Mutating a minibinder against a PadR-like regulator

The target was a PadR-like family transcriptional regulator from Actinomycetes: MSLPHALLGLLALNPATGYDLARWFDTDLGSYAWQAGHTSVYPELGKLAAQGLAEVTEEGARGAKTYTLTDDGRAELRRWMLAPQQQAKVRNEPVLRMFLIAALPRDDALAVLDRTADEAERGLAVLREVRAEHPADASMLGEDGIGQLAAEFGVRQYEAIRDWARWAADRLRAEA

The starting design was a 64-residue minibinder: SRRERIERRIERLYEKMDEYLEELREIREEGADSLGSEELYVIASLIVRLIYMEAINKARRMLQ

Computed backbone of the complex, before any changes:
Amino acid sequence: MSLPHALLGLLALNPATGYDLARWFDTDLGSYAWQAGHTSVYPELGKLAAQGLAEVTEEGARGAKTYTLTDDGRAELRRWMLAPQQQAKVRNEPVLRMFLIAALPRDDALAVLDRTADEAERGLAVLREVRAEHPADASMLGEDGIGQLAAEFGVRQYEAIRDWARWAADRLRAEA
Amino acid sequence: SRRERIERRIERLYEKMDEYLEELREIREEGADSLGSEELYVIASLIVRLIYMEAINKARRMLQ
């Protein structure tokens, strides 16, 4: 996973301050997504600026720097987005556990499946509420489209996990 | 002023985002033994942040 390219992508949509970008990539998310040291956003912005991929185009009253993507940064983002995806190590443990449900005693399998469906339903409720409070604009591209794409992706992910877990539990319960 | 109203709106957007992020943390903690709980938490947290970043950027453009 690539924090530099995530930052380039956000800057391609809209110039942003380091504060706004740091809020998006706080330590909690950084630990899960990048497996990197905490508070990486400001050092990474410094590296992008030193490489000529981003630049400071405005400095506010309290020293807040607004970063803007350069032509070289746009070219690097395009190159990365269009390149074949690297074979990253996928989170294998959740996938393996899905395959190994059949190895559990029946009651344990049902408990895991029921909790999985319940968690998915609760997460789905949160995403639906957030989406309803922030209805998508008409365009899916540009600075106002990222929310629509993200919300639909998340809703579909939660629905798929919930529906799969319920299906599996129903099938398991129907067995004699 | 208009500027002060918009700045207060931005502050409230950050507060609301943090409330949803906390709710997602609680769901993950309660479902730690569910299949894929951590992956779903990461995805949902990212989505909430993206939606709120979009709303905040819209509000900041009104300060121009």

The site was mostly helical, with hydrophobic residues such as the target's W24, M98, L127 and Y158 alongside charged ones such as R115, E119 and R122. The binder met it with two helices and the loop between them. Every structure and outcome here was computed, and none was measured.

Mutant 1. Under I27D, the predicted interface became weaker. On the binder's first helix, isoleucine had rested against the target's E119 and R122. Aspartate formed a salt bridge with R122 but lost E119, suggesting that the charge pair did not make up for the lost packing.

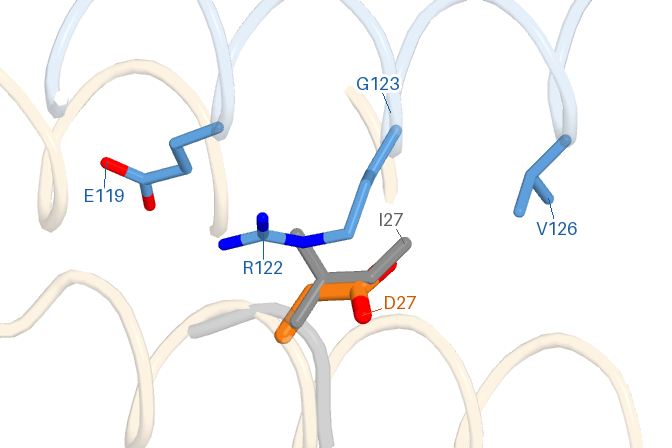
I27D near the target's E119 and R122, with the old side chain gray, the new one orange and target residues blue. Each close-up shows one of several predicted models, with close polar atoms joined by dashes; only those that persist from model to model count as bonds in the text.

Mutant 2. L50V was modeled next, and it appeared to leave binding unaffected. Valine, on the second helix, kept leucine's contacts with the target's W24 and I146 and added A150. Either hydrophobic side chain seemed to serve, and leucine stayed.

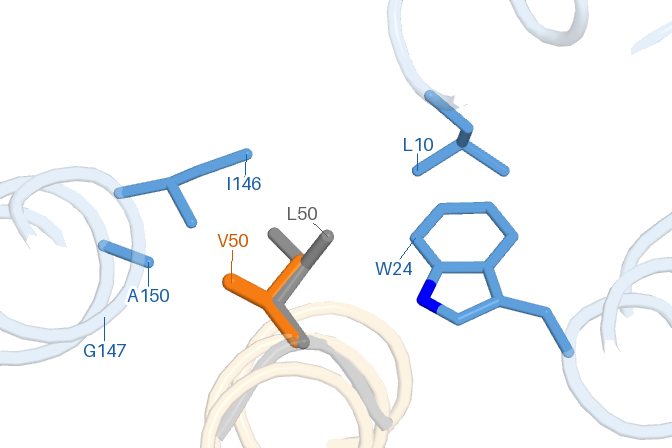
L50V with the target's W24, I146 and A150.

Mutant 3. The K16D mutant's predicted binding fell far below that of the starting design. This first-helix lysine had only grazed the target's E133, and the mutant could not be placed reliably on the target. Acid near acid may be unfavorable, but so faint a contact does not explain so large a drop.

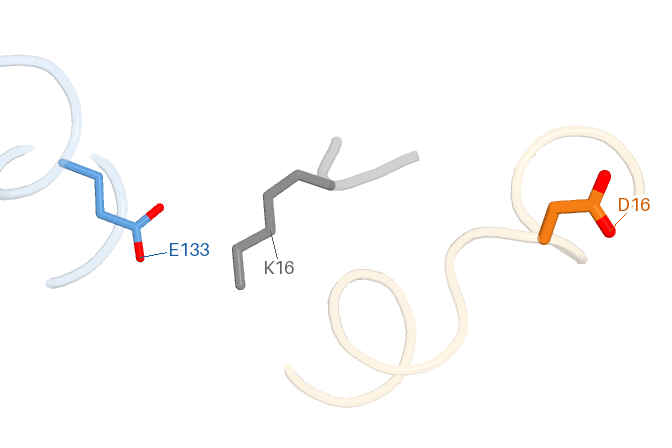
K16D, laid onto the earlier design's pose, beside the target's E133.

Mutant 4. With L46M+R49V, the predicted interface grew stronger, and this became the best design so far. On the second helix, position 46 traded the target's W24 for L29. Valine at 49 still touched W24 but gave up arginine's contact with L29, its salt bridge to D26 and its hydrogen bond to the R23 backbone. Nonpolar side chains may suit this patch, though neither mutation can be credited alone.

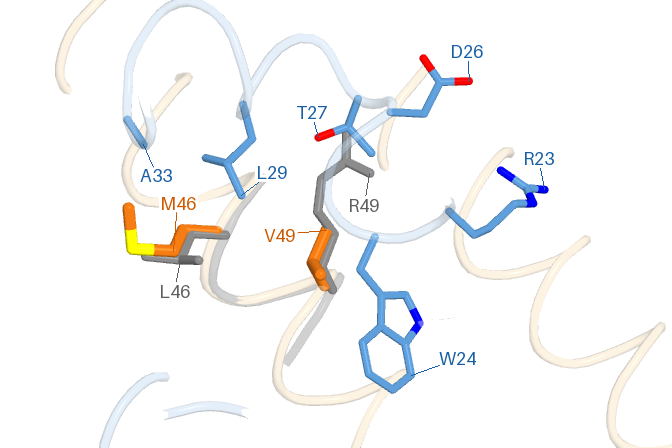
L46M+R49V among the target's R23, W24, D26 and L29.

Mutant 5. Modeling D33E+S34R in the loop suggested severely impaired binding. Position 33 lost its salt bridge to the target's R115. Arginine at 34 paired with the target's E119, but serine's hydrogen bond to the R115 backbone disappeared, as did the one from the binder's S37 to E119. The longer side chains probably disturbed a closely fitted polar network.

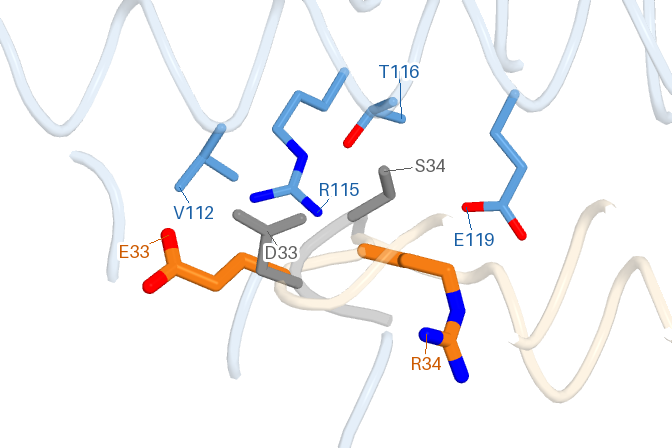
D33E+S34R with the target's R115, T116 and E119.

Mutant 6. D33N+L35K underperformed the best design so far in predicted binding. Asparagine lost the salt bridge to the target's R115. L35 had nestled among the target's R97, M98, V112, T116 and W164, with a backbone hydrogen bond to T116, whereas lysine merely brushed E93. A charge likely suits that largely nonpolar pocket poorly, though either mutation could have contributed.

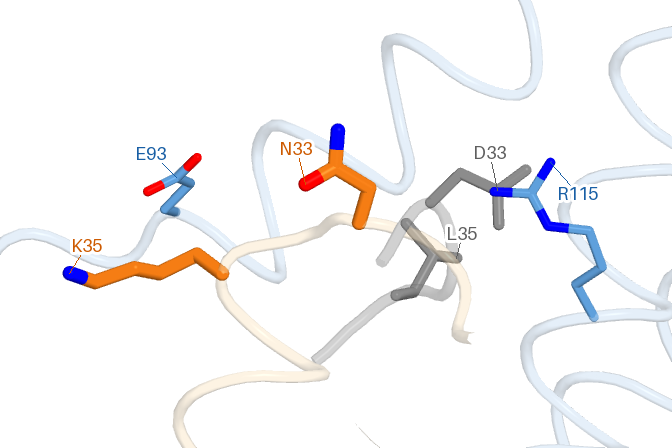
D33N+L35K near the target's E93 and R115, with the old binder laid onto the new pose.

Mutant 7. Under V42K, the computed interface weakened. Both side chains at this second-helix position lay against the target's Y32, so the local contacts offer little explanation. Elsewhere, the binder's Y14 lost a hydrogen bond to the target's W24.

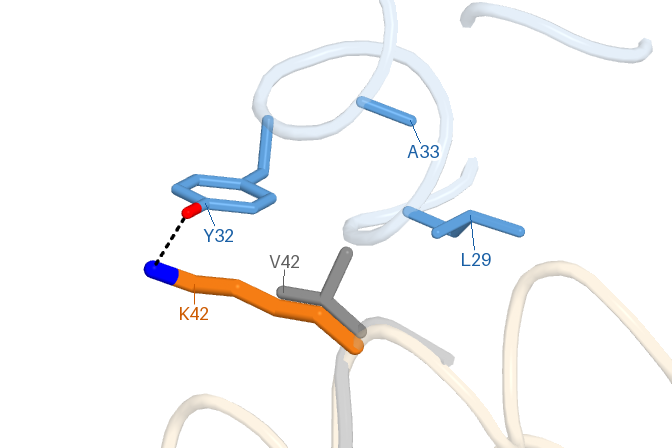
V42K beside the target's L29 and Y32.

Mutant 8. Y14D+N57T appeared in the model to impair binding. The first-helix tyrosine had hydrogen-bonded to the target's D20 and W24 and leaned on R23 and W24, while aspartate offered only a salt bridge to R23. Threonine at 57, on the second helix, still touched the target's N14. Losing the ring is the likelier cause, but it was not tested alone.

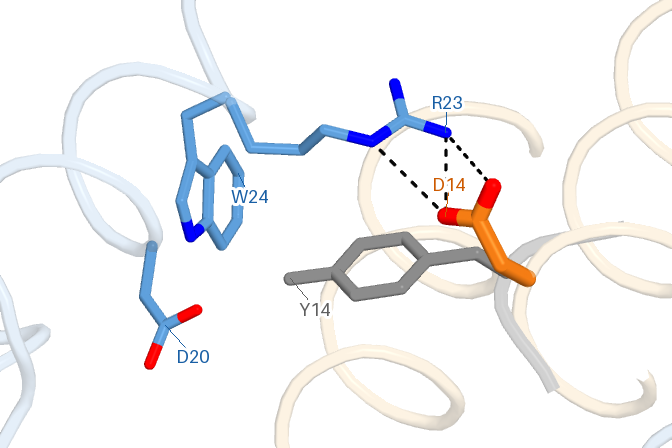
Y14D with the target's D20, R23 and W24.

Mutant 9. Predicted binding for S34N+L40S paralleled the best design so far, and the pair was not kept. In the loop, asparagine preserved the hydrogen bonds to the target's E119 and R115 backbone, perhaps explaining why it was tolerated. Early in the second helix, serine at 40 still touched the target's Y158 but lost I161 and a backbone hydrogen bond to Y158.

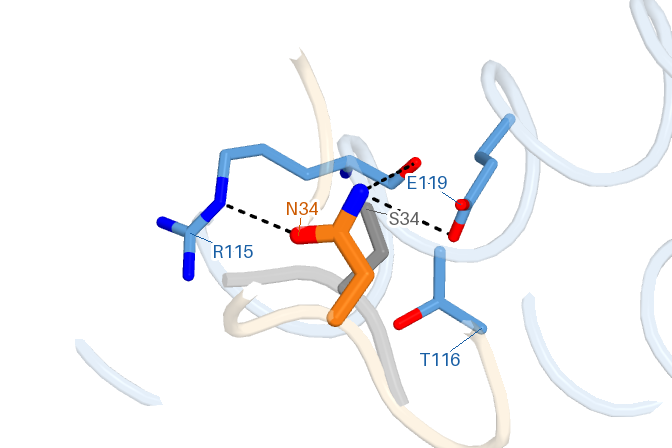
S34N with the target's R115, T116 and E119.

Mutant 10. I47V strengthened the predicted interface and was carried forward. Valine met the same target residues from the second helix, L127, A150 and A151, while the binder's I43 gained a contact with the target's Q157. Removing one carbon may have let the helix settle more comfortably.

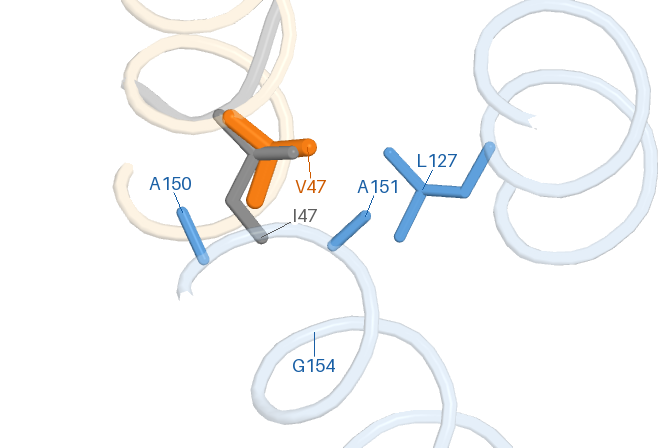
I47V facing the target's L127, A150 and A151.

Mutant 11. L35N was modeled as impairing binding. Asparagine still reached the target's R97 and M98 but lost V112, W164 and T116, including the backbone hydrogen bond. The binder's nearby S34 and S37 lost hydrogen bonds too. This single change suggests that leucine both filled the pocket and steadied the loop.

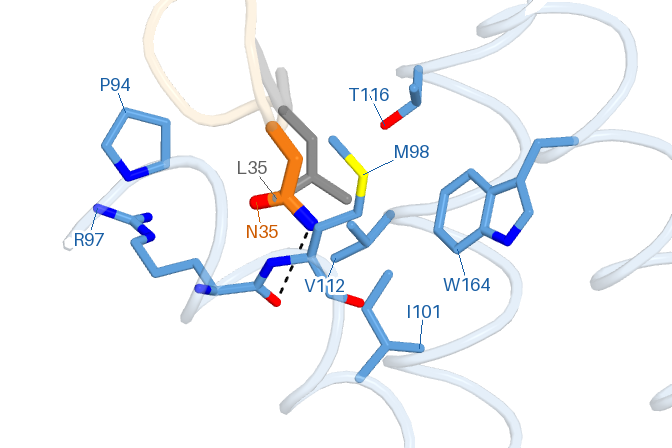
L35N with the target's R97, M98, V112, T116 and W164.

Mutant 12. The Y41R mutant's computed binding trailed the best design so far. Tyrosine on the second helix had lain against the target's D28 and Y32. Arginine hardly reached D28 or Y158 and formed no salt bridge, so the flat ring was probably the better fit.

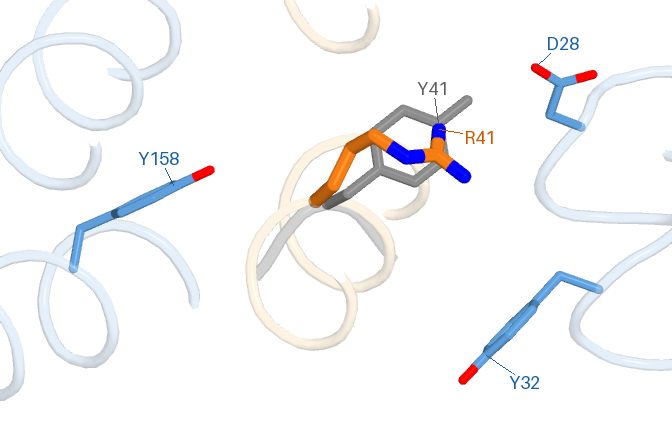
Y41R near the target's D28, Y32 and Y158.

Mutant 13. Under G31K, the predicted interface became weaker. Glycine at the end of the first helix had scarcely touched the target's E119, while lysine packed against it and formed a salt bridge with D118. These gains do not explain the result. Glycine may allow a turn into the loop that lysine resists.

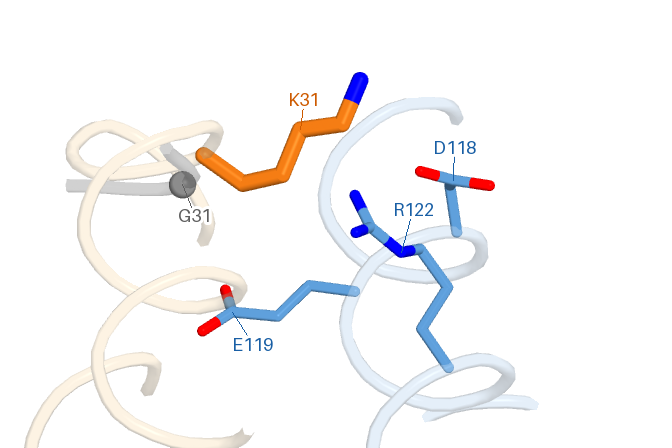
G31K beside the target's D118 and E119.

Mutant 14. A44G appeared to enhance binding in the model and became the best design so far. Alanine on the second helix had pressed on the target's L127 and Y158, which glycine only skimmed. Meanwhile the binder's L40, L50 and M53 gained contacts with the target's A120, A150 and I146, respectively. Glycine usually destabilizes a helix, but here losing the methyl group may have allowed a closer fit.

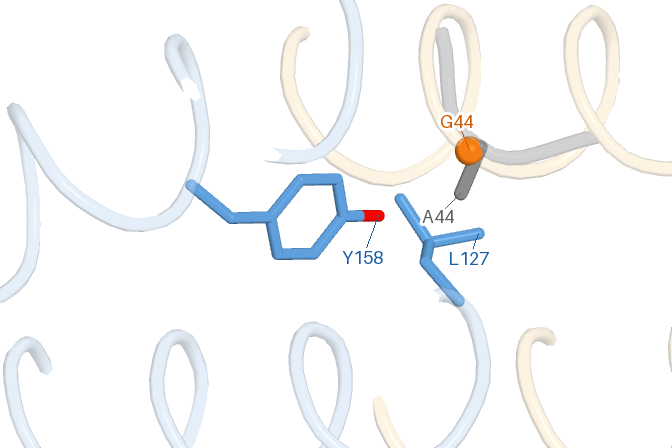
A44G opposite the target's L127 and Y158.

Mutant 15. L24A fell short of the best design so far in predicted binding. The first-helix leucine had touched the target's V126. Alanine made no consistent contact, and the binder's Y20 lost V126 as well. Alanine was presumably too short to span the gap.

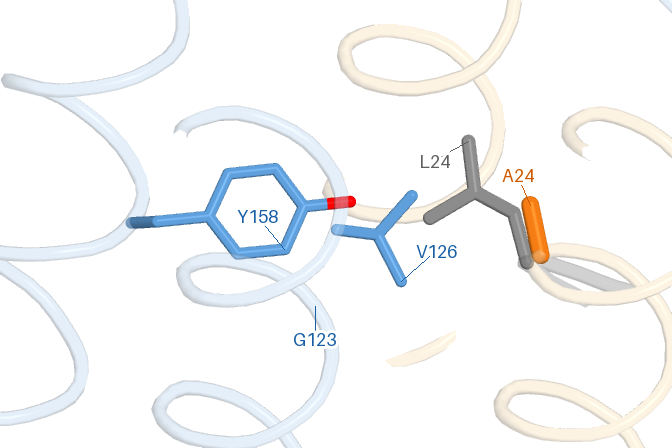
L24A near the target's V126.

Mutant 16. With L24F, the predicted interface was neither stronger nor weaker, so leucine stayed. Phenylalanine kept the target's V126 and also reached G123, L127 and Y158. The position seemed to need some hydrophobic bulk, with no clear reward for exceeding leucine.

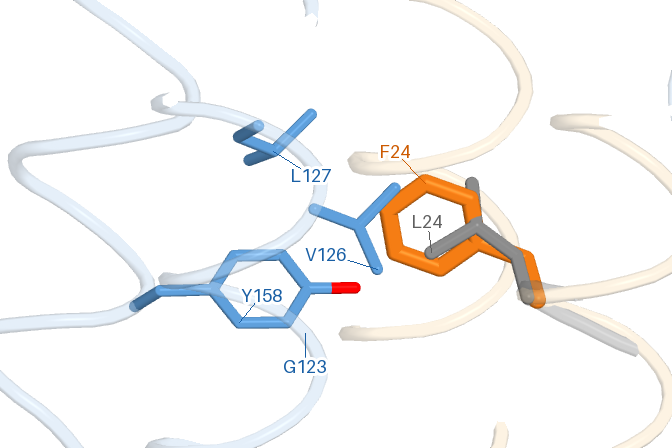
L24F with the target's G123, V126, L127 and Y158.

Mutant 17. Modeling E39D left binding apparently unaffected, and it was not adopted. Near the start of the second helix, glutamate had rested on the target's P94, which the shorter aspartate barely reached. That contact probably contributed little.

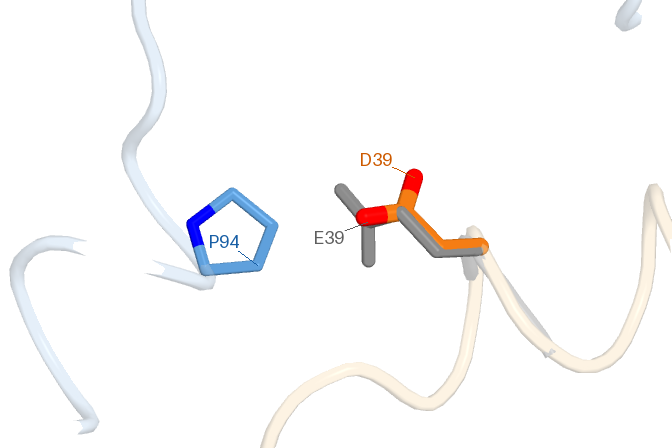
E39D beside the target's P94.

Mutant 18. The E38M mutant's predicted binding was about level with the best design so far, and it too was set aside. Methionine, early in the second helix, packed against the target's Y32, which glutamate had only grazed. Extra nonpolar contact here brought no evident benefit.

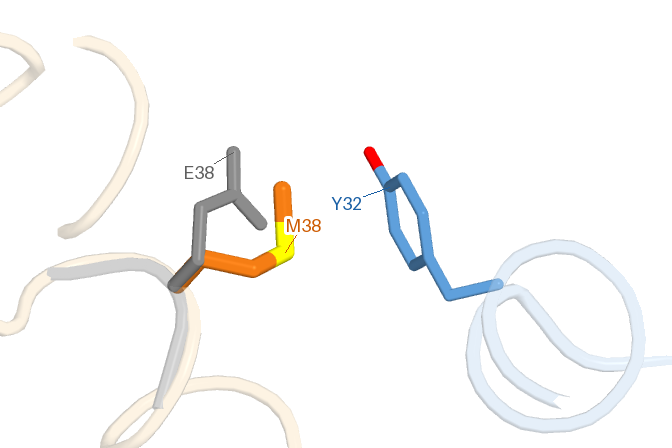
E38M beside the target's Y32.

Mutant 19. Under L35G+V47I, the predicted interface became much weaker. Glycine left the pocket around the target's M98, I101 and W164 essentially empty and lost the backbone hydrogen bond to T116. Isoleucine at 47 added contacts with the target's A151 and G154, but it reversed an earlier improvement. Given mutants 10 and 11, both changes plausibly hurt.

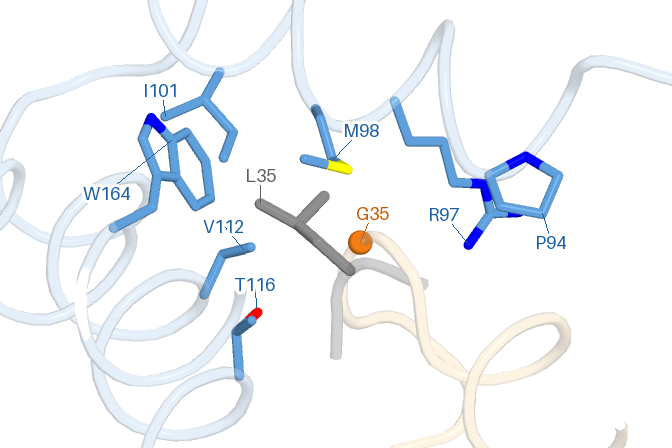
L35G with the target's M98, I101, V112, T116 and W164.

The best design overall was mutant 14, carrying A44G+L46M+I47V+R49V. It had a confidently modeled interface and was predicted to bind far better than the start: SRRERIERRIERLYEKMDEYLEELREIREEGADSLGSEELYVIGSMVVVLIYMEAINKARRMLQ

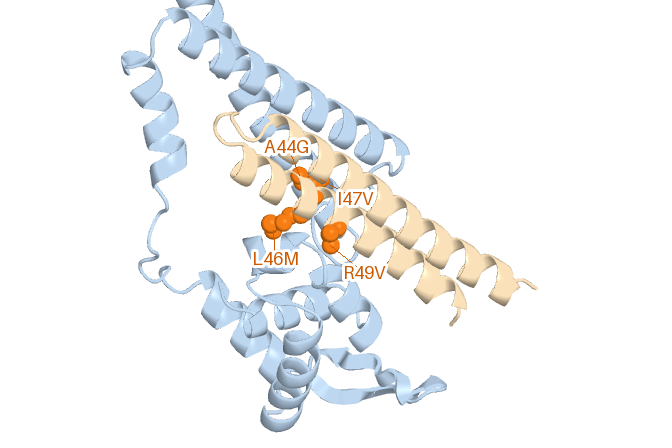
The final complex, with the target pale blue, the binder pale orange and side chains that differ from the start as orange spheres.

For this target, the predictions favor a loop anchored by leucine at binder position 35, in the pocket formed by the target's M98, I101, V112 and W164. Beside it, they favor keeping D33 paired with the target's R115, and a compact hydrogen-bonding residue at 34. On the binder's second helix, they favor glycine at 44 and valine at 47 opposite the target's L127, the M46 and V49 pair near the target's L29 and W24, and Y41 and V42 against the target's Y32. On the first helix, they support keeping Y14, K16, I27 and G31, with leucine or phenylalanine at 24.

The models argue against emptying the position 35 pocket, shrinking position 24 to alanine, or swapping packing residues for charged ones. New salt bridges appeared in several mutants predicted to bind worse, while every predicted improvement included a smaller side chain on the binder's second helix.